The target is the bacterial ATP-dependent Clp protease proteolytic subunit.

Target sequence: MAHNQYQIPIVIEKSGRGERAYDIYSRLLKDRIIFIGGGIDDDVANLVVAQLLFLSNEDAKADISIYINSPGGSVTAGLAIYDTMQFVRPDVATYCCGMAASMGAILLAGGTMGKRFTLPNSRVLIHQPLISGVVTGPATELDIAAREIIRLRKRLYEILAGHTKQSYEQVERDCDRNKWLDAEEAVKYGCVDQVLQHMPESLRQPSEGGGLEP

Starting minibinder sequence: GLREVSDEEIERVKTADDLLELLSDMRRNYRRELRRILARGDEGEARELRRRHISNVARVQITYIRQRRR

Backbone model:
């Protein structure tokens, strides 16, 4: 295990009322930026769902941005995030930086049409859901678990087909084995709308004086 | 341990900026506790601490939203 001793940067923001101290992630959340930077489990889903609801309540019109660098994880956790992305009023822009795999790819493609992006050296992986962990029990319980995974697989393929504009059958074939897409291939397949070399102008404007200062 | 935030404390949070500052304090406390646990090498306790921290943060954000919808 790597020895972790680094600290999360603190951002000091001055206003007419004095100084506020935020950790870097809370300060970015103030700018409507959510990070999914690891495996997706129930805890991550609960956090991201809460962040989406919070931002939607703060401003029902301004875009929410989700940056994704994730290998995926639990299907049901990912679907909770996905459903909330569709549920909230603001558009949800998605950005792939590094990797969007498995449920990460579903979340990437599930961003608002026209607002799904990837950085140039990112990779997107689509594949069928896998059983993670150990499934134990009598034969009837194993059968129930298998049927549920097959149901979830069908739903995920429907979601991906809808967002990519690929046929369900094409998605099924492509996800049967691991399919890696580079940035341009991800655009062509329909997982994202555009490869971004630079930050969009719409994201460059917030709080010139309240930026990331030490 | 982790900073515990009551519903009454959340009610006294006036603005979104105040909330974000509270969340920052909770994260700082969590990281301090996590460092202590990792120094002992107890990965199970670290996982449980993470679960409790994320649950607390989610509850604080949702409760803030509910209290402001009145």

The structures and binding effects described here may be plausible, but all are computed and none is measured.

The first step changes leucine 20 to phenylalanine in the binder's second helix, where the leucine nestles among the target's Tyr22, Leu29, Lys30 and Phe54. The mutation is predicted to be harmful, so the starting design remains the parent sequence, the best so far and the basis for the next mutation. The variant cannot be placed reliably on the target. A rigid aromatic ring may simply be too bulky for a space that accommodates leucine.

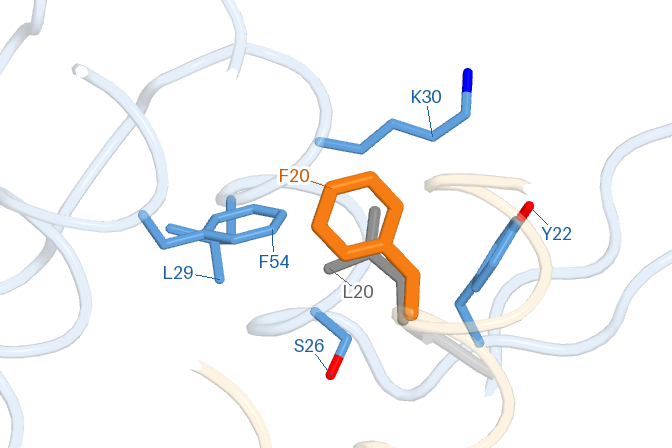
Leucine 20 to phenylalanine, with the old side chain in gray, the new one in orange, and target Tyr22, Ser26, Leu29, Lys30 and Phe54 in blue. The close-ups each come from a single predicted structure, whose polar contacts are dashed; the text follows the consensus of the predictions, so the two can differ.

A turn earlier in that helix comes alanine 16 to serine. The alanine's methyl group rests against target Phe54 and Glu58. Predicted binding is about the same, and the alanine stays. Serine keeps both contacts and adds a hydrogen bond to Glu58, while binder Gln61 slips off target Ala50. The new bond probably does little more than replace bonds to water.

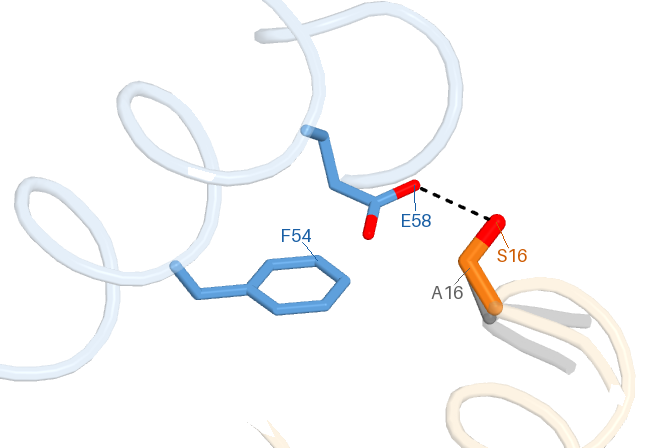
Alanine 16 to serine, beside target Phe54 and Glu58.

In the binder's third helix, valine 57 to alanine trims a side chain that only grazes target Leu47. This variant is expected to be a stronger binder and becomes the parent sequence. Alanine makes equally little contact, but binder Ala58 now meets target Asn46, and binder Ile65 leaves target Asn57. Alanine suits a helix better than β-branched valine does, which may steady this segment or let it settle differently.

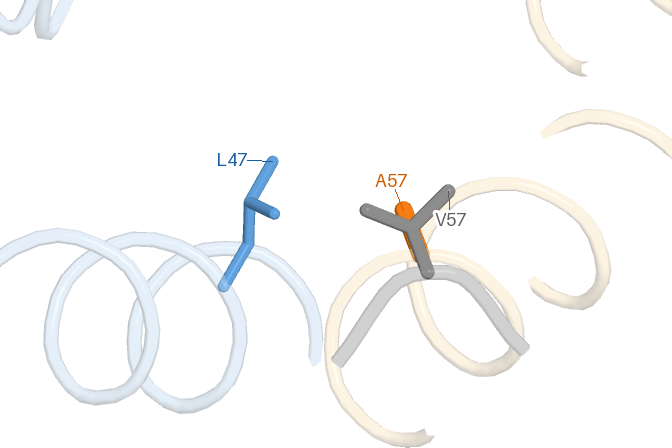
Valine 57 to alanine, near target Leu47.

The next step takes tyrosine 64 to asparagine, further along the third helix, where the tyrosine lies against target Phe54. By the model, the result is far less likely to bind, and it is discarded. No dependable bound arrangement emerges. The likely reason is that a short polar amide cannot cover the target's phenyl ring as another aromatic side chain can.

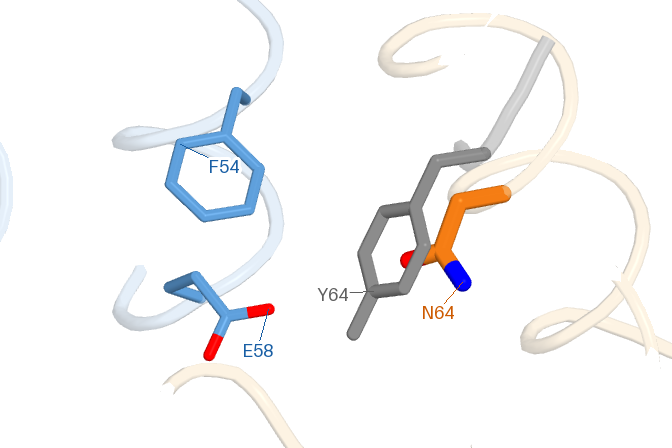
Tyrosine 64 to asparagine, with target Phe54 and Glu58.

Back in the second helix, arginine 31 to lysine alters a residue that just brushes target Ile8 in the parent sequence. The swap is predicted to be harmless but brings no gain, so it is not kept. Lysine sits more fully against Ile8. Both side chains are long, flexible and positive, which may make them interchangeable here.

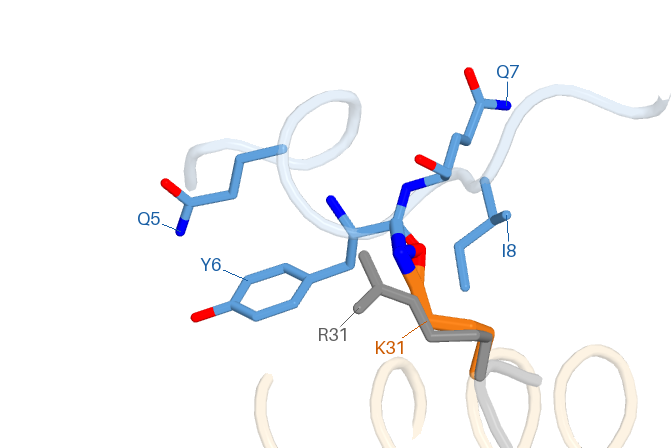
Arginine 31 to lysine, alongside target Gln5, Tyr6, Gln7 and Ile8.

Isoleucine 54 to leucine moves a branch point in the binder's third helix, where the isoleucine touches target Asp43, Val44 and Leu47. The mutation is predicted to be helpful and joins Ala57 in the parent sequence. Leucine retains only the Asp43 contact; elsewhere, binder Ile65 regains target Asn57 and binder Gln61 loosens from target Ala50. These contacts do not explain the gain, though leucine's greater preference for helices could contribute.

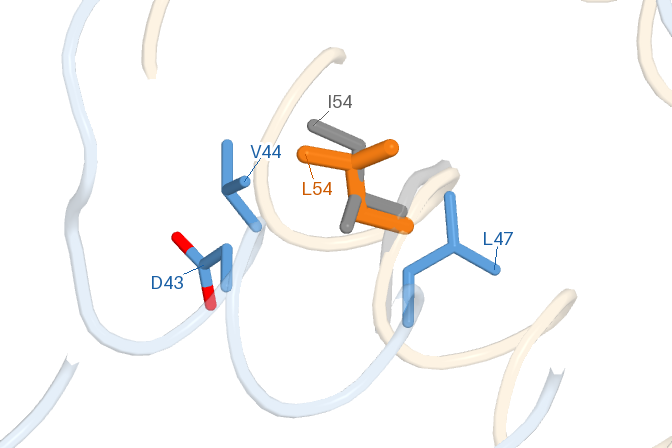
Isoleucine 54 to leucine, with target Asp43, Val44 and Leu47.

Leucine 23 to phenylalanine enlarges a second-helix residue that has only a glancing contact with target Ser26. The variant is expected to be a much weaker binder and is dropped. The ring hardly reaches Ser26 either. Binder Arg27 picks up target Ile8, and binder Gln61 picks up target Ala50 and Gln51, while binder Ala16, Leu20 and Ile65 lose target Glu58, Phe54 and Asn57, respectively. Such scattered shifts suggest that the ring disturbs the packing of the binder's own helices.

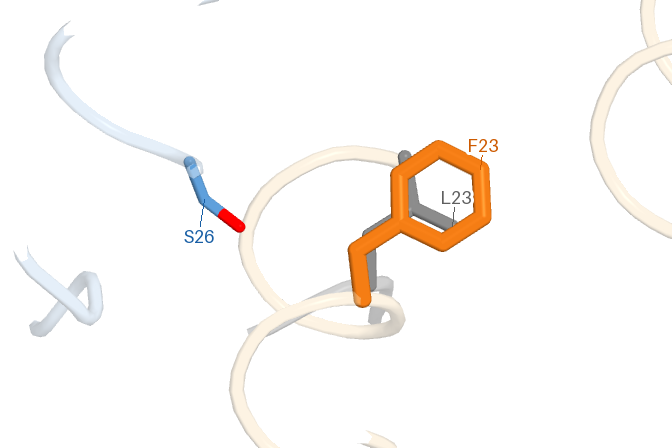
Leucine 23 to phenylalanine, near target Ser26.

The following step changes glutamine 61 to isoleucine in the third helix. The glutamine skims target Leu29, Leu47, Ala50, Gln51 and Phe54 without settling on any. The model makes this design more likely to bind, and Ile61 is carried forward with Ala57 and Leu54. Isoleucine presses against target Ala50 and Phe54, and binder Asp17 gains a salt bridge to target Arg20, although binder Leu20 and Ile65 lose target Phe54 and Asn57, respectively. A hydrocarbon probably suits this largely nonpolar patch better than an amide that must shed water to enter it.

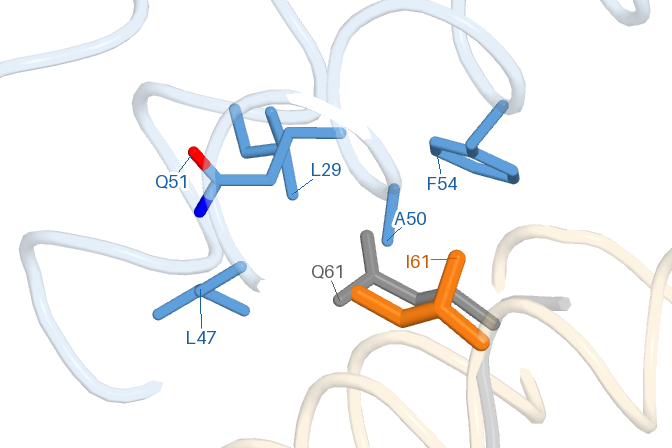
Glutamine 61 to isoleucine, among target Leu29, Leu47, Ala50, Gln51 and Phe54.

Serine 24 to threonine adds a methyl group in the second helix. The serine lies against target Tyr22 and Asp23, hydrogen bonding to the backbone and side chain of Asp23 and to target Ser26. Expected binding is essentially unchanged, and serine is retained. Threonine preserves all but the Ser26 bond, while binder Ala16 loses target Glu58 and binder Arg69 loses a hydrogen bond to target Asn57. Keeping the bonds to Asp23 may be enough.

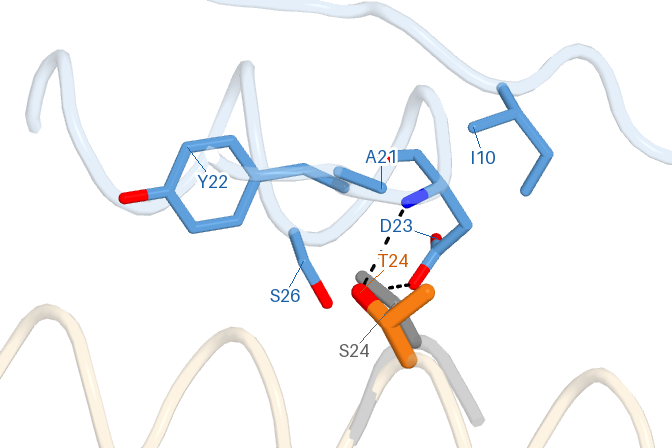
Serine 24 to threonine, with target residues including Tyr22, Asp23 and Ser26.

Further along the same helix, arginine 35 to isoleucine replaces a residue with no persistent target contact. The mutation is predicted to be neutral, leaving the parent sequence as it is. Isoleucine finds no lasting partner either, so the position presumably lies outside the working interface.

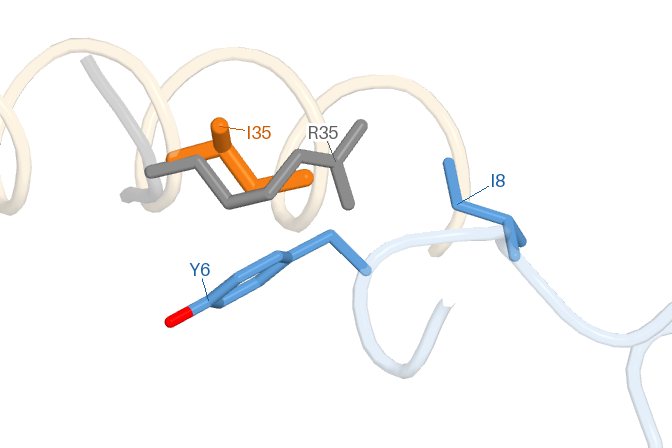
Arginine 35 to isoleucine, with target Tyr6 and Ile8.

Arginine 28 to glutamine removes a second-helix charge from a side chain that leans on target Ile10. By the model, the variant is about as likely to bind as the parent sequence, and it is not adopted. Glutamine still leans on Ile10, although the links from binder Asp17 to target Arg20 and from binder Arg69 to target Asn57 disappear. The Ile10 contact probably depends on methylene groups, which both residues supply.

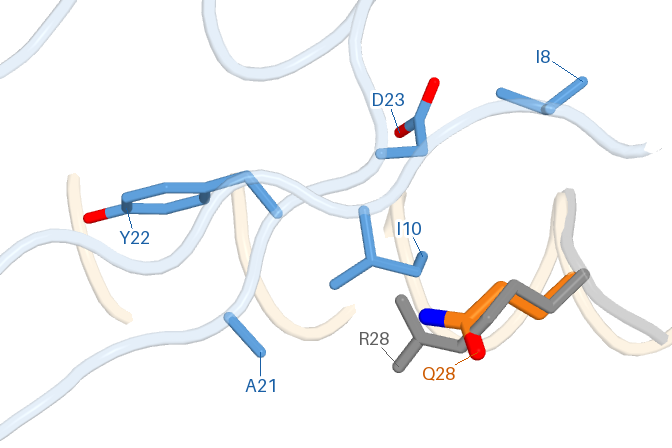
Arginine 28 to glutamine, with target Ile8, Ile10, Ala21, Tyr22 and Asp23.

Near the end of the third helix, isoleucine 65 to histidine changes a residue seated on target Leu53 and Phe54. A weaker binder is expected, so isoleucine stays. Histidine keeps Leu53 but trades Phe54 for target Asn57. Hydrogen bonds also shift: binder Arg27 gains one to target Ser26, while binder Glu21 and Arg69 lose theirs to the target's Ala21 backbone and Asn57. The polar ring seems a poorer match for this hydrophobic surface.

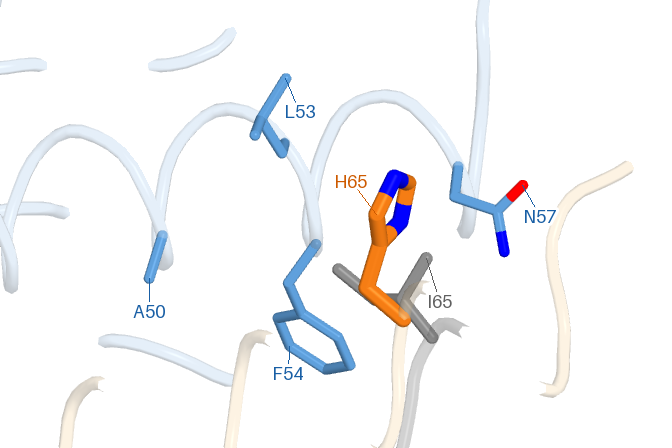
Isoleucine 65 to histidine, with target Ala50, Leu53, Phe54 and Asn57.

Another step takes arginine 50 to methionine, earlier in the third helix, where the arginine forms a salt bridge with target Asp41. The mutation is predicted to be very harmful and is rejected. The variant's position on the target is too uncertain to read contacts from. Methionine is long but uncharged, so the loss suggests that the charge pair anchors this end of the interface.

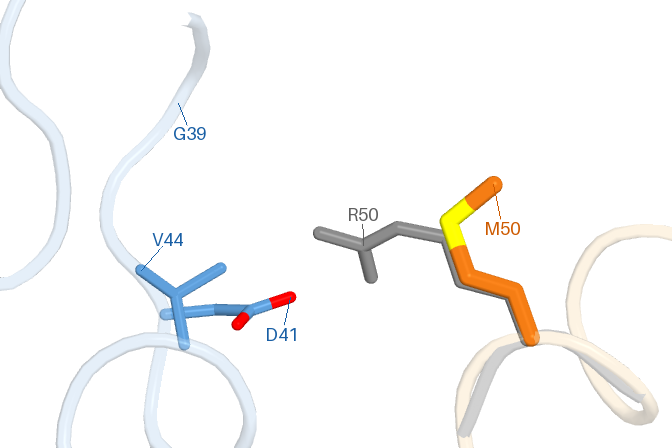
Arginine 50 to methionine, with the variant overlaid on the parent sequence's pose near target Gly39, Asp41 and Val44.

Alanine 57 to glycine revisits the third-helix position that lightly touches target Leu47. Modelled binding holds about level, and alanine remains. Glycine is similarly marginal to Leu47, while binder Arg27 gains a hydrogen bond to target Ser26 and binder Ala16 loses target Glu58. Since glycine is a poor helix former, the earlier gain here more likely reflects removing valine's bulk than stabilizing the helix.

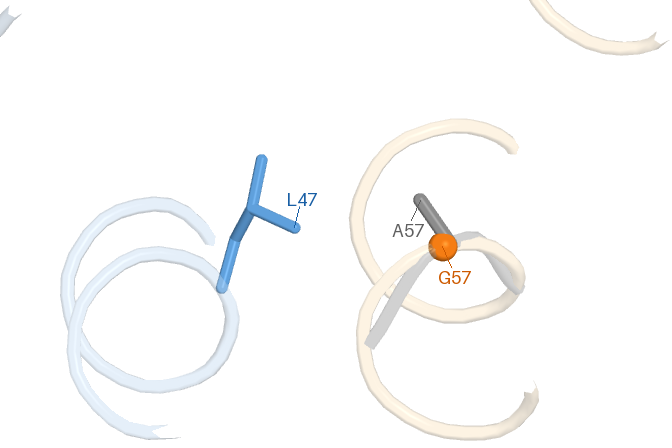
Alanine 57 to glycine, near target Leu47.

Arginine 31 to isoleucine returns to the second helix, where the arginine now rests on target Ile8. This mutation is predicted to make no appreciable difference and is not carried forward. Isoleucine contacts target Tyr6 instead, and binder Arg27 gains a hydrogen bond to target Ser26. With lysine also tolerated, the position appears to demand neither a charge nor one particular shape.

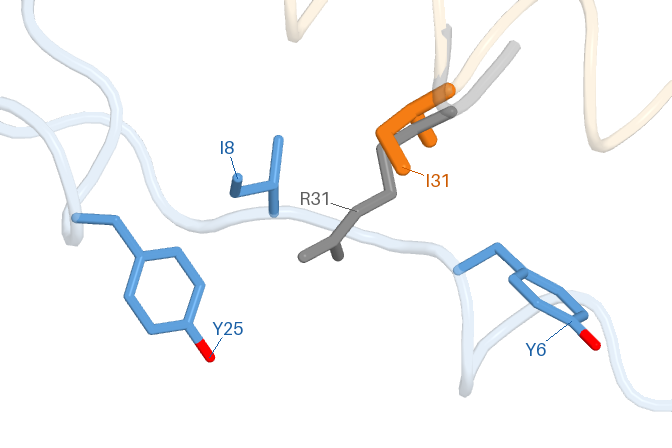
Arginine 31 to isoleucine, with target Tyr6, Ile8 and Tyr25.

The best design overall combines valine 57 to alanine, isoleucine 54 to leucine and glutamine 61 to isoleucine. It is expected to be a much stronger binder than the starting design, and its interface is modelled with confidence.

Final sequence: GLREVSDEEIERVKTADDLLELLSDMRRNYRRELRRILARGDEGEARELRRRHLSNAARVIITYIRQRRR

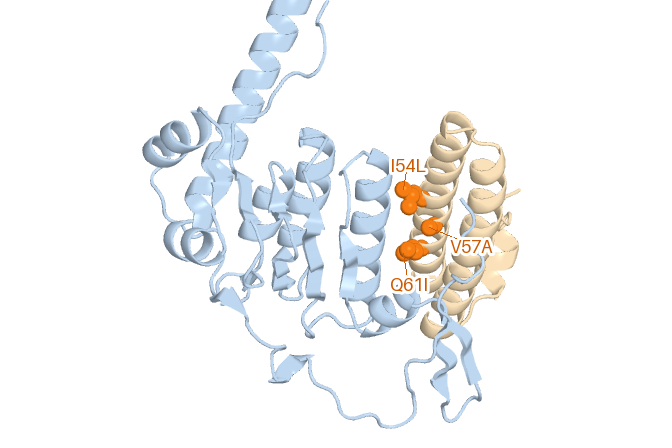
The whole final complex, with the target in pale blue, the binder in pale orange and the side chains that differ from the start as orange spheres.

The predictions favor a binder that covers the target's hydrophobic patch at Ala50, Leu53 and Phe54, using aliphatic Ile61 and Ile65 and aromatic Tyr64. The more polar residue compared at each of these positions fares worse. They also favor a positive charge at binder position 50, facing target Asp41, along with leucine over isoleucine at binder position 54 and a small residue at 57.

On the binder's second helix, the modelled interface uses Leu20 against target Tyr22 and Leu29, and a small hydroxyl side chain at position 24 to bond with target Asp23. Binder Asp17, Asp18 and Glu21 pair with target Arg20, and binder Arg27 with target Asp23, though no step mutates these residues. Binder positions 16, 28, 31 and 35 tolerate the substitutions tried without predicted benefit. The changes to avoid, by the model, are phenylalanine in place of binder Leu20 or Leu23, polar replacements facing target Phe54, and loss of the charge on binder Arg50.